What a small helical binder needs on the surface of a NUDIX domain protein

Look first at the surface of the target that the binder covers. It is a mixed patch, built from helices and loops: a few greasy residues, a cluster of acidic ones, and some basic and polar ones around them. The target is a NUDIX domain-containing protein from Aliiglaciecola, and the binder is a minibinder of 66 residues. The structures and the binding effects described here are all computed; none has been measured.

The target's sequence: MNNKFVIYLAISSFCLTSCTDSTISDPACRVDESEFPQQIANAACLIRLGDNLVTTTHRLSGKLDLPGGTSDTVESAKCTAHRETWEETGFNVEVGQWLGTNQNGMRFYECKLAGNFSADMTEFPVPDWAQVEVSTIQLVDPFATEANQWRFPQQMTAIREMFNRVADSAYEETPKQDN
The binder's starting sequence: METFGPETLESVRRFFEAIDASDGSDEALARIAAENRPHLVPPGQPPLPNDVLLRLARKWKRRWRR

Predicted structure:
Amino acid sequence: MNNKFVIYLAISSFCLTSCTDSTISDPACRVDESEFPQQIANAACLIRLGDNLVTTTHRLSGKLDLPGGTSDTVESAKCTAHRETWEETGFNVEVGQWLGTNQNGMRFYECKLAGNFSADMTEFPVPDWAQVEVSTIQLVDPFATEANQWRFPQQMTAIREMFNRVADSAYEETPKQDN
Amino acid sequence: METFGPETLESVRRFFEAIDASDGSDEALARIAAENRPHLVPPGQPPLPNDVLLRLARKWKRRWRR
Repeated sequence: MNNKFVIYLAISSFCLTSCTDSTISDPACRVDESEFPQQIANAACLIRLGDNLVTTTHRLSGKLDLPGGTSDTVESAKCTAHRETWEETGFNVEVGQWLGTNQNGMRFYECKLAGNFSADMTEFPVPDWAQVEVSTIQLVDPFATEANQWRFPQQMTAIREMFNRVADSAYEETPKQDN
Repeated sequence: METFGPETLESVRRFFEAIDASDGSDEALARIAAENRPHLVPPGQPPLPNDVLLRLARKWKRRWRR
């Protein structure tokens, strides 16, 4: 059987202690409600703080993107959005309502930060594990962007429309009519 | 946040190109991660752990199947 990976698994139990503890352990998927029927799709998060959207800058292209990515074909689309957001930003969001699906089948969700952030934040530190893929994490007014600033320029109009439906996660905001 | 210089950016580009050219096997991705590991951070920064780079390589390779 097998001695190749069995031996490496025994050595990897020592390595597992080192490797798994070198960074924060991956959090379990957090969703408000499961979708029925289950959706399996590429997925992204819209995270709103005030009038701004949490974005990533894709390192190689220098372009803006939402946190998100490709399905593993097993997990739900909400869990894809959760996992990819954690991998790219370190935010352990709660994934909420479906906002839309693009022509390629990618699903977009409202995602809420676990705690409120101070109003003065404009940029967030990129987690060590994300630094090769992501150069910055920043708050951006999606209406002050232009299509060619986005990694996927065709998404900009839909992102603006979906943003209007995303609940504000900002600290100390009492519920108010969104303007 | 450290700005990546041109050599580090080129190393990042080569890393992703190697992943795309690979067969996607764990052995190939682990080798690519190990070979590139010292070059994927700005000079003077400690390299990222191998397991982090392997997870990134799998994530990157998977995107092309969609």

On the target, Leu60 and Val132 form the greasy part, with Arg59 beside them. Glu84, Glu87, Glu88 and Glu133 supply negative charge, and Asp128 and Trp129 lie in a nearby helix. In the starting model, the binder's helix 1 sets Leu9, Val12, Phe15 and Phe16 against the Arg59, Leu60 and Val132 region. Its helix 3 brings Lys59 to the four glutamates and Arg55 to the target's Asp26.

Each round asks about edits to the reference, meaning the best design so far. Edits are kept only if the design is predicted to improve; otherwise the reference stands.

Could I trouble you to assess whether p.Met1Pro, p.Phe15Leu and p.Arg66Tyr, made together, turn this binder into a better or a worse binder?
Result: A worse binder, by prediction, so the reference stands. Phe15 had been lying against the target's Val132, Arg66 only grazed Asn42 and Thr70, and Met1 had no lasting contact. The variant's model is too uncertain to say what the new side chains touch. Leucine is smaller than phenylalanine and may cover Val132 less well, but the three edits cannot be separated.

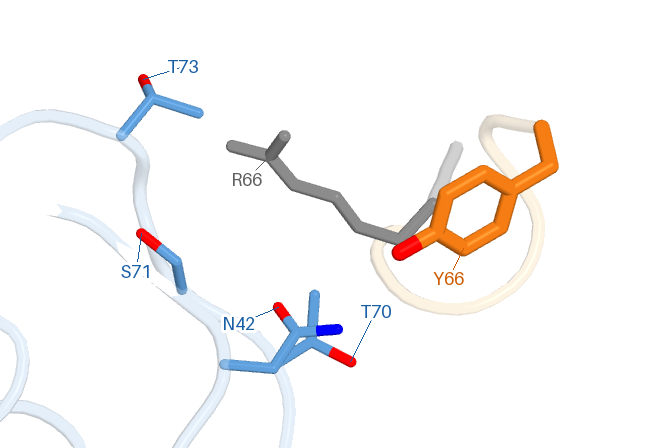
Close-up of p.Arg66Tyr, with the old side chain gray, the new one orange and the target's Asn42, Thr70, Ser71 and Thr73 blue; the variant is laid onto the earlier design's pose. In every panel, a dashed line is a polar contact in that particular model; some don't hold up in repeat predictions, and the text doesn't count them.

Quick sanity check on p.Glu7Ile, in the loop just before helix 1: gain, loss, or wash?
Result: Gain, according to the model, and Ile7 joins the reference. Glu7 had no lasting contact with the target, whereas Ile7 lies against Arg59, Gln131 and Val132. The binder also shifts its pose: Leu9 moves from Arg59 to Leu60, Val12 adds Arg59, Pro42 reaches Asp128, and Phe4 lets go of Arg59. A likely reason is that a nonpolar side chain suits Val132 better than a charged one.

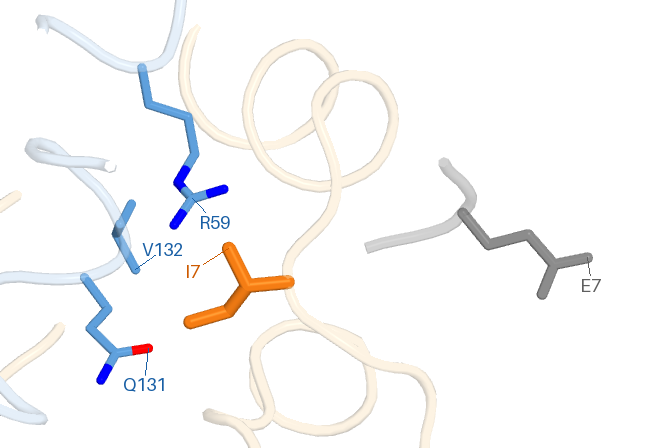
Close-up of p.Glu7Ile with the target's Arg59, Gln131 and Val132, the old binder laid onto the new pose.

Do p.Arg13Tyr, p.Leu53Arg and p.Arg62Glu together reduce the binder's affinity for the target?
Result: Yes, they are predicted to reduce it, and by a lot, so the reference stays put. Before the edits, Arg13 lay along the target's Leu60, Leu53 lightly met Val132, and Arg62 skimmed Thr70 and Ser71. The new contacts cannot be read, because the variant's pose is not reliable. Putting a charged arginine near greasy Val132 may be part of the cost, yet nothing here isolates it from the other two edits.

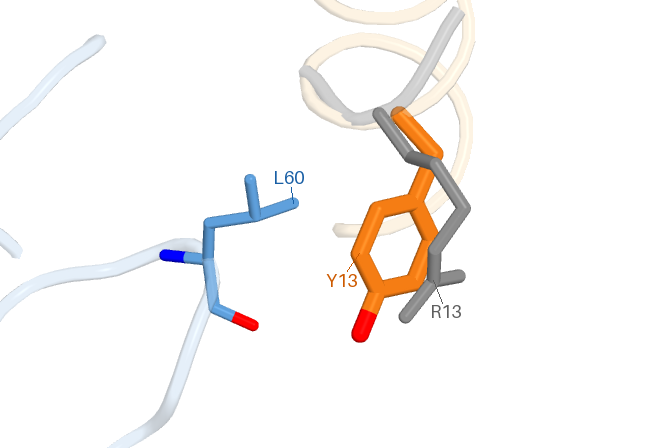
Close-up of p.Arg13Tyr beside the target's Leu60, the variant laid onto the earlier design's pose.

Does p.Phe16Tyr, on helix 1, sacrifice binding strength?
Result: No, predicted strength improves, and Tyr16 enters the reference. Phe16 had rested on the target's Val132; Tyr16 rests on Leu60 instead. Tyrosine keeps the aromatic ring and adds a polar hydroxyl, which may suit an interface that is only partly greasy. The swap of one greasy neighbor for another does not by itself explain the gain.

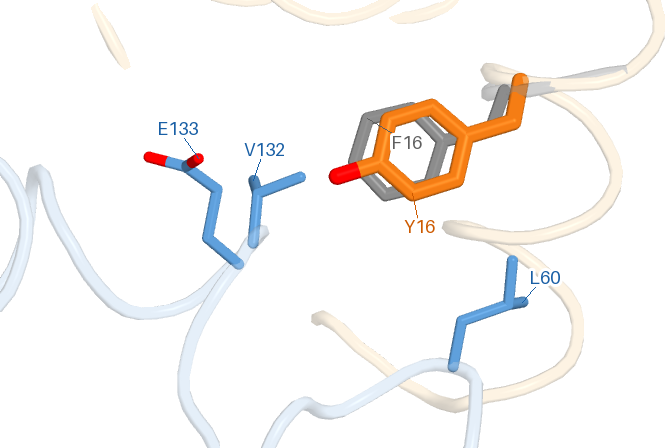
Close-up of p.Phe16Tyr with the target's Leu60, Val132 and Glu133.

Could I trouble you to assess whether p.Leu9Met, also on helix 1, makes a better or a worse binder?
Result: A worse binder, the prediction says, and Leu9 stays. Both leucine and methionine lie against the target's Leu60. Elsewhere, the binder's Arg62 now sits near the target's Arg83, which is also positive. The contacts leave the drop largely unexplained; methionine's greater flexibility is one possible reason.

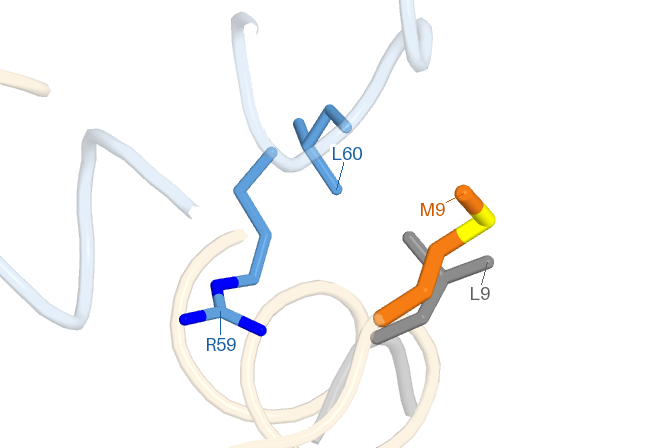
Close-up of p.Leu9Met with the target's Arg59 and Leu60.

Quick sanity check on p.Leu9Val, p.Gln45Lys and p.Val52Ile, all at once: gain, loss, or wash?
Result: Gain, as modelled, and all three edits are carried forward. Position 9 trades Leu60 for Arg59. Position 45, in a loop, stays against the target's Asp128 and adds a salt bridge to it, while position 52, on helix 3, stays on Trp129. Arg66 now reaches Phe152, Phe15 leaves Val132, and Arg62 again sits near Arg83. The opposite charges of Lys45 and Asp128 offer a plausible reason, but the round does not show which edit matters.

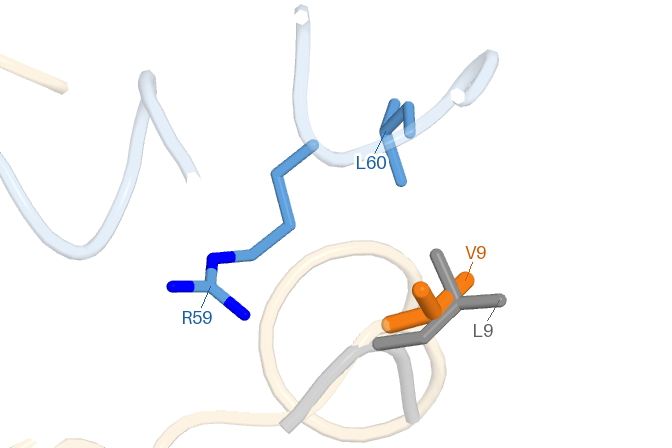
Close-up of p.Leu9Val with the target's Arg59 and Leu60.

Do p.Val9Gly, p.Pro42Asn and p.Lys59Ala together reduce the binder's affinity for the target?
Result: Yes, the predicted reduction is large, and all three are dropped. Lys59 had made salt bridges with Glu84, Glu87, Glu88 and Glu133; Ala59 has no lasting contact. Gly9 keeps only a faint touch on Leu60 in place of Val9's contact with Arg59. Asn42 does well on paper, staying on Asp128, hydrogen-bonding to its backbone and adding Gln131. Tyr16 loses Val132, though Phe15 gains it, and Arg66 picks up Asp65 and the backbone of Gly68. Losing a positive charge among four acids is the likeliest cost, though the edits came as a group.

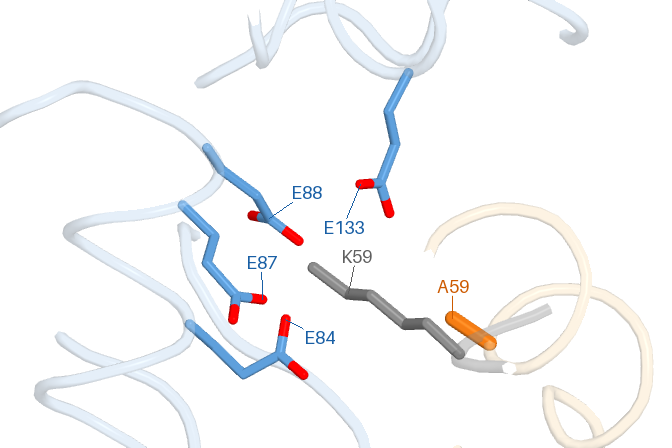
Close-up of p.Lys59Ala with the target's Glu84, Glu87, Glu88 and Glu133.

Does p.Asp26Glu, on the binder's helix 2, sacrifice binding strength?
Result: No, strength is expected to be preserved; with no gain, the reference keeps Asp26. This is the binder's own Asp26, not the target's. Neither side chain has a lasting contact with the target, and the negative charge is unchanged, which fits a neutral outcome. The model does lose Tyr16's contact with Val132 and Lys59's salt bridge to Glu88.

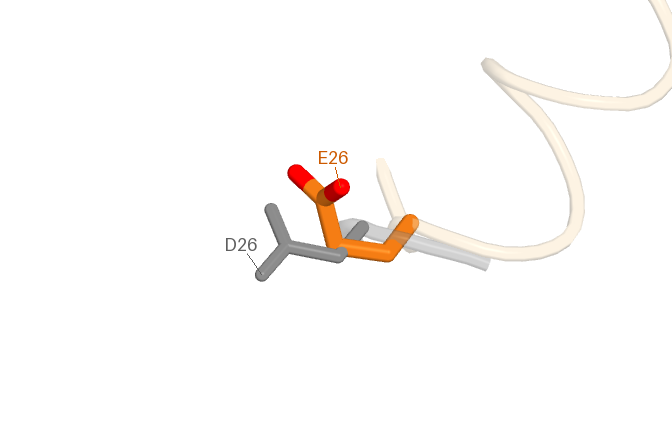
Close-up of p.Asp26Glu, where no target residue is close enough to be drawn.

Could I trouble you to assess whether p.Pro42Ala, in a binder loop, gives a better or a worse binder?
Result: A worse binder, on the model's reckoning, so Pro42 remains. Proline lies against the target's Asp128, while alanine touches Gln131 instead. Val9 also loses Arg59, although Phe15 regains Val132. Alanine's smaller side chain probably covers less of the target here.

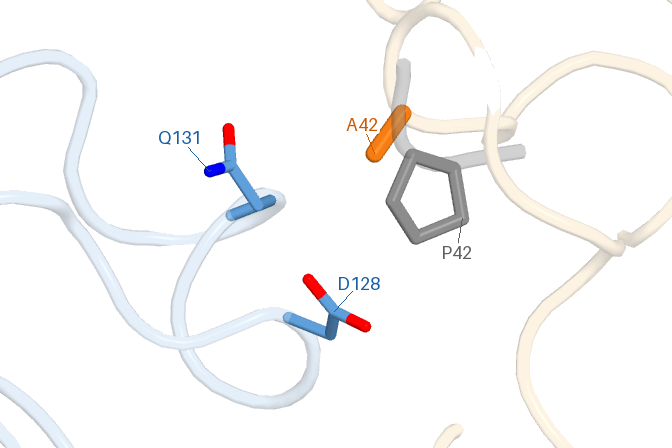
Close-up of p.Pro42Ala with the target's Asp128 and Gln131.

Quick sanity check on p.Ile32Val, on helix 2: gain, loss, or wash?
Result: Wash, by prediction, and the reference is unchanged. Neither isoleucine nor valine holds on to the target, and the two are similar in character. Arg66 gains a salt bridge with the target's Asp65 and a hydrogen bond to the backbone of Gly68, yet no predicted benefit follows.

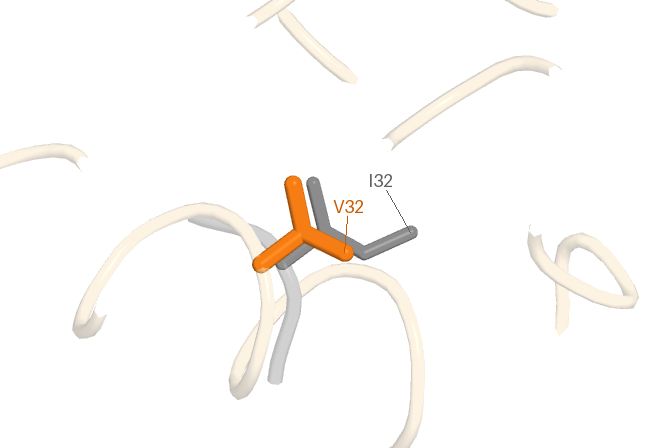
Close-up of p.Ile32Val, with no target residue near enough to be drawn.

Does p.Pro49Leu, in the loop before helix 3, reduce the binder's affinity for the target?
Result: Yes, the model has it falling heavily, and Pro49 is retained. Neither residue has a lasting contact of its own in this comparison, but the whole pose shifts. Val9 loses Arg59, Tyr16 loses Val132 and Leu48 loses Asp128, while Leu40 gains Val132. Proline is unusually rigid, so replacing it may let the loop settle differently.

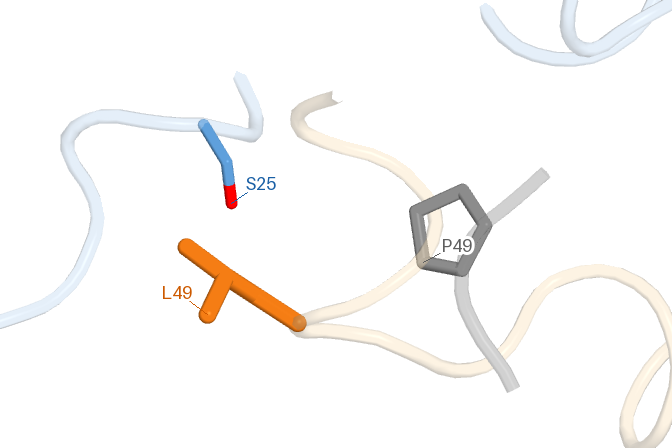
Close-up of p.Pro49Leu near the target's Ser25, the old binder laid onto the new pose.

Do p.Lys45His, p.Trp60Thr and p.Trp64Gln, taken together, sacrifice binding strength?
Result: Yes, much strength is predicted to be sacrificed, and none of the three is kept. His45 still lies against Asp128 and hydrogen-bonds to it, but the salt bridge is gone. Trp60 had lightly met Leu60, and Trp64 had lightly met Asn42 and Thr70; their replacements hold nothing. Val9 and Arg66 also lose Arg59 and Phe152, while Ile52 gains Ile24 and Arg63 gains a salt bridge with Glu133. Removing two large aromatic side chains may hurt, but the edits' shares remain unknown.

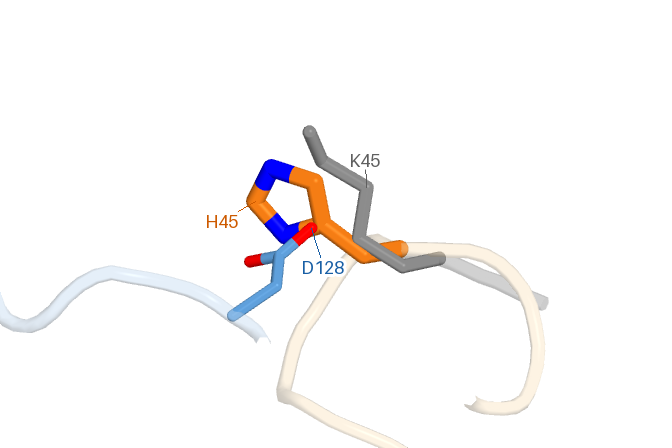
Close-up of p.Lys45His with the target's Asp128.

Could I trouble you to assess whether p.Arg13Gln, p.Lys59Glu and p.Arg66Glu make a better or a worse binder?
Result: A far worse binder, if the prediction holds, and the reference stands. Glu59 finds a salt bridge with the target's Arg83 but sits near Glu84, Glu87 and Glu133, where like charges repel. Gln13 brushes Leu60 much as Arg13 did. Glu66 hydrogen-bonds to Asn42, giving up Phe152 but also leaving behind Arg66's closeness to the positive Arg151. Arg63 gains a salt bridge with Glu133. Reversed charge at 59 is the most plausible cause, though not an isolated one.

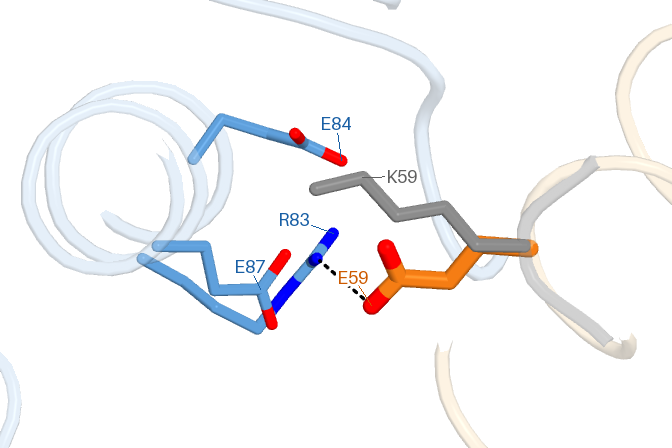
Close-up of p.Lys59Glu with the target's Arg83, Glu84 and Glu87, the old binder laid onto the new pose.

Quick sanity check on p.Lys45Arg: gain, loss, or wash?
Result: Wash, the model suggests, so Lys45 stays. Both side chains lie against the target's Asp128 and form a salt bridge with it, and sharing a positive charge probably makes them interchangeable. Arg13 gains Leu60 and Phe15 gains Val132, without a predicted improvement.

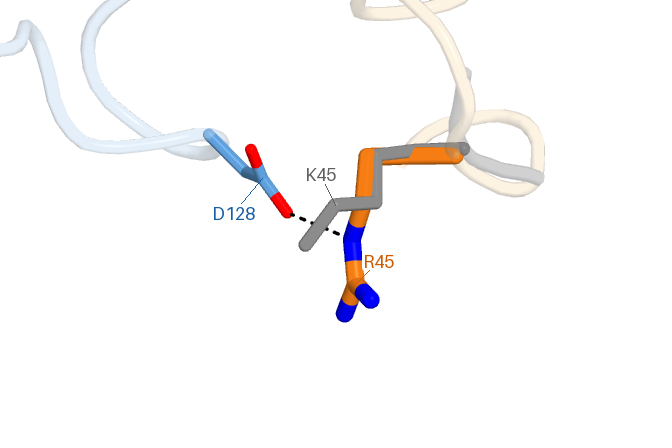
Close-up of p.Lys45Arg with the target's Asp128.

Do p.Val12Tyr, p.Pro42Tyr and p.Arg65Thr together reduce the binder's affinity for the target?
Result: Yes, a large reduction is predicted, and the reference is untouched. Val12 had touched Arg59, Leu60 and Val132, Pro42 had covered Asp128, and the backbone of Arg65 had hydrogen-bonded to Asn42. The variant's model is too unsure to show what replaces these. Tyrosine is much bulkier than valine and may not fit at position 12, but the edits cannot be told apart.

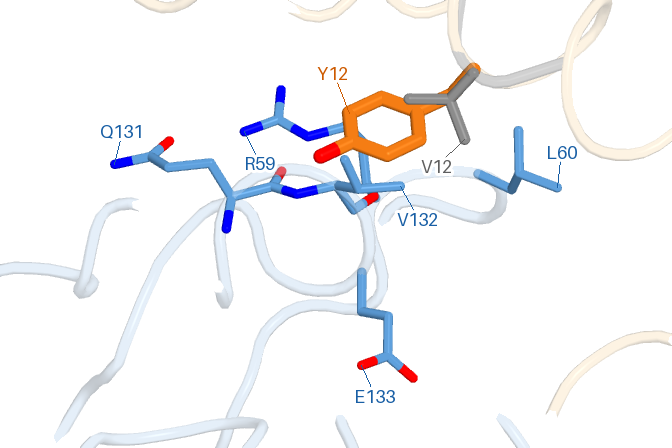
Close-up of p.Val12Tyr with the target's Arg59, Leu60, Gln131, Val132 and Glu133, the variant laid onto the earlier design's pose.

Does p.Asp51Leu, at the start of helix 3, sacrifice binding strength?
Result: No, strength is predicted to be preserved, and with nothing gained the reference keeps Asp51. Neither residue has a lasting contact with the target, which fits the flat outcome. Tyr16 does lose Val132 in this model.

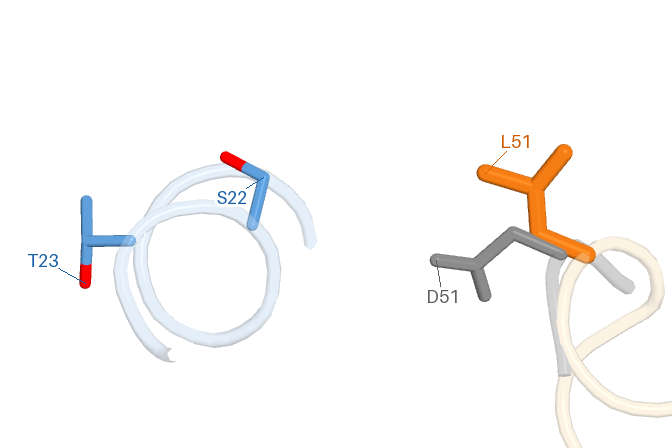
Close-up of p.Asp51Leu near the target's Ser22 and Thr23.

The best design is therefore the reference that emerged from the sixth round. It carries Ile7, Val9, Tyr16, Lys45 and Ile52, and is predicted to bind far better than the starting design.

The final sequence: METFGPITVESVRRFYEAIDASDGSDEALARIAAENRPHLVPPGKPPLPNDILLRLARKWKRRWRR

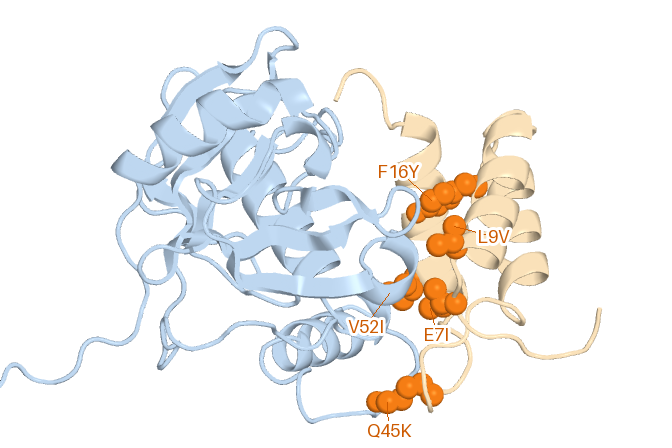
The whole final complex, target pale blue and binder pale orange, with the side chains that differ from the start shown as orange spheres.

So what does this target want from a binder? Against Arg59, Leu60 and Val132, the predictions favor nonpolar side chains at 7, 9 and 12 and a tyrosine at 16. The evidence is clearest for Ile7 and Tyr16, which were tested alone. At 9, methionine is predicted to be worse than leucine, while valine's benefit came in company.

Facing Asp128, position 45 favors a positive charge, with lysine and arginine predicted to be equivalent. Position 59 appears to need a positive charge among the target's glutamates; both replacements coincided with large predicted losses, though always alongside other edits. Ile52 suits Trp129, again without isolated proof.

Keep the prolines at 42 and 49: alanine at the first and leucine at the second are each predicted to hurt on their own. Avoid negative charge at 59, and be wary of trimming Trp60 and Trp64. The binder's positions 26, 32 and 51, which hold no lasting contact, tolerated the single changes tried and offer little obvious leverage.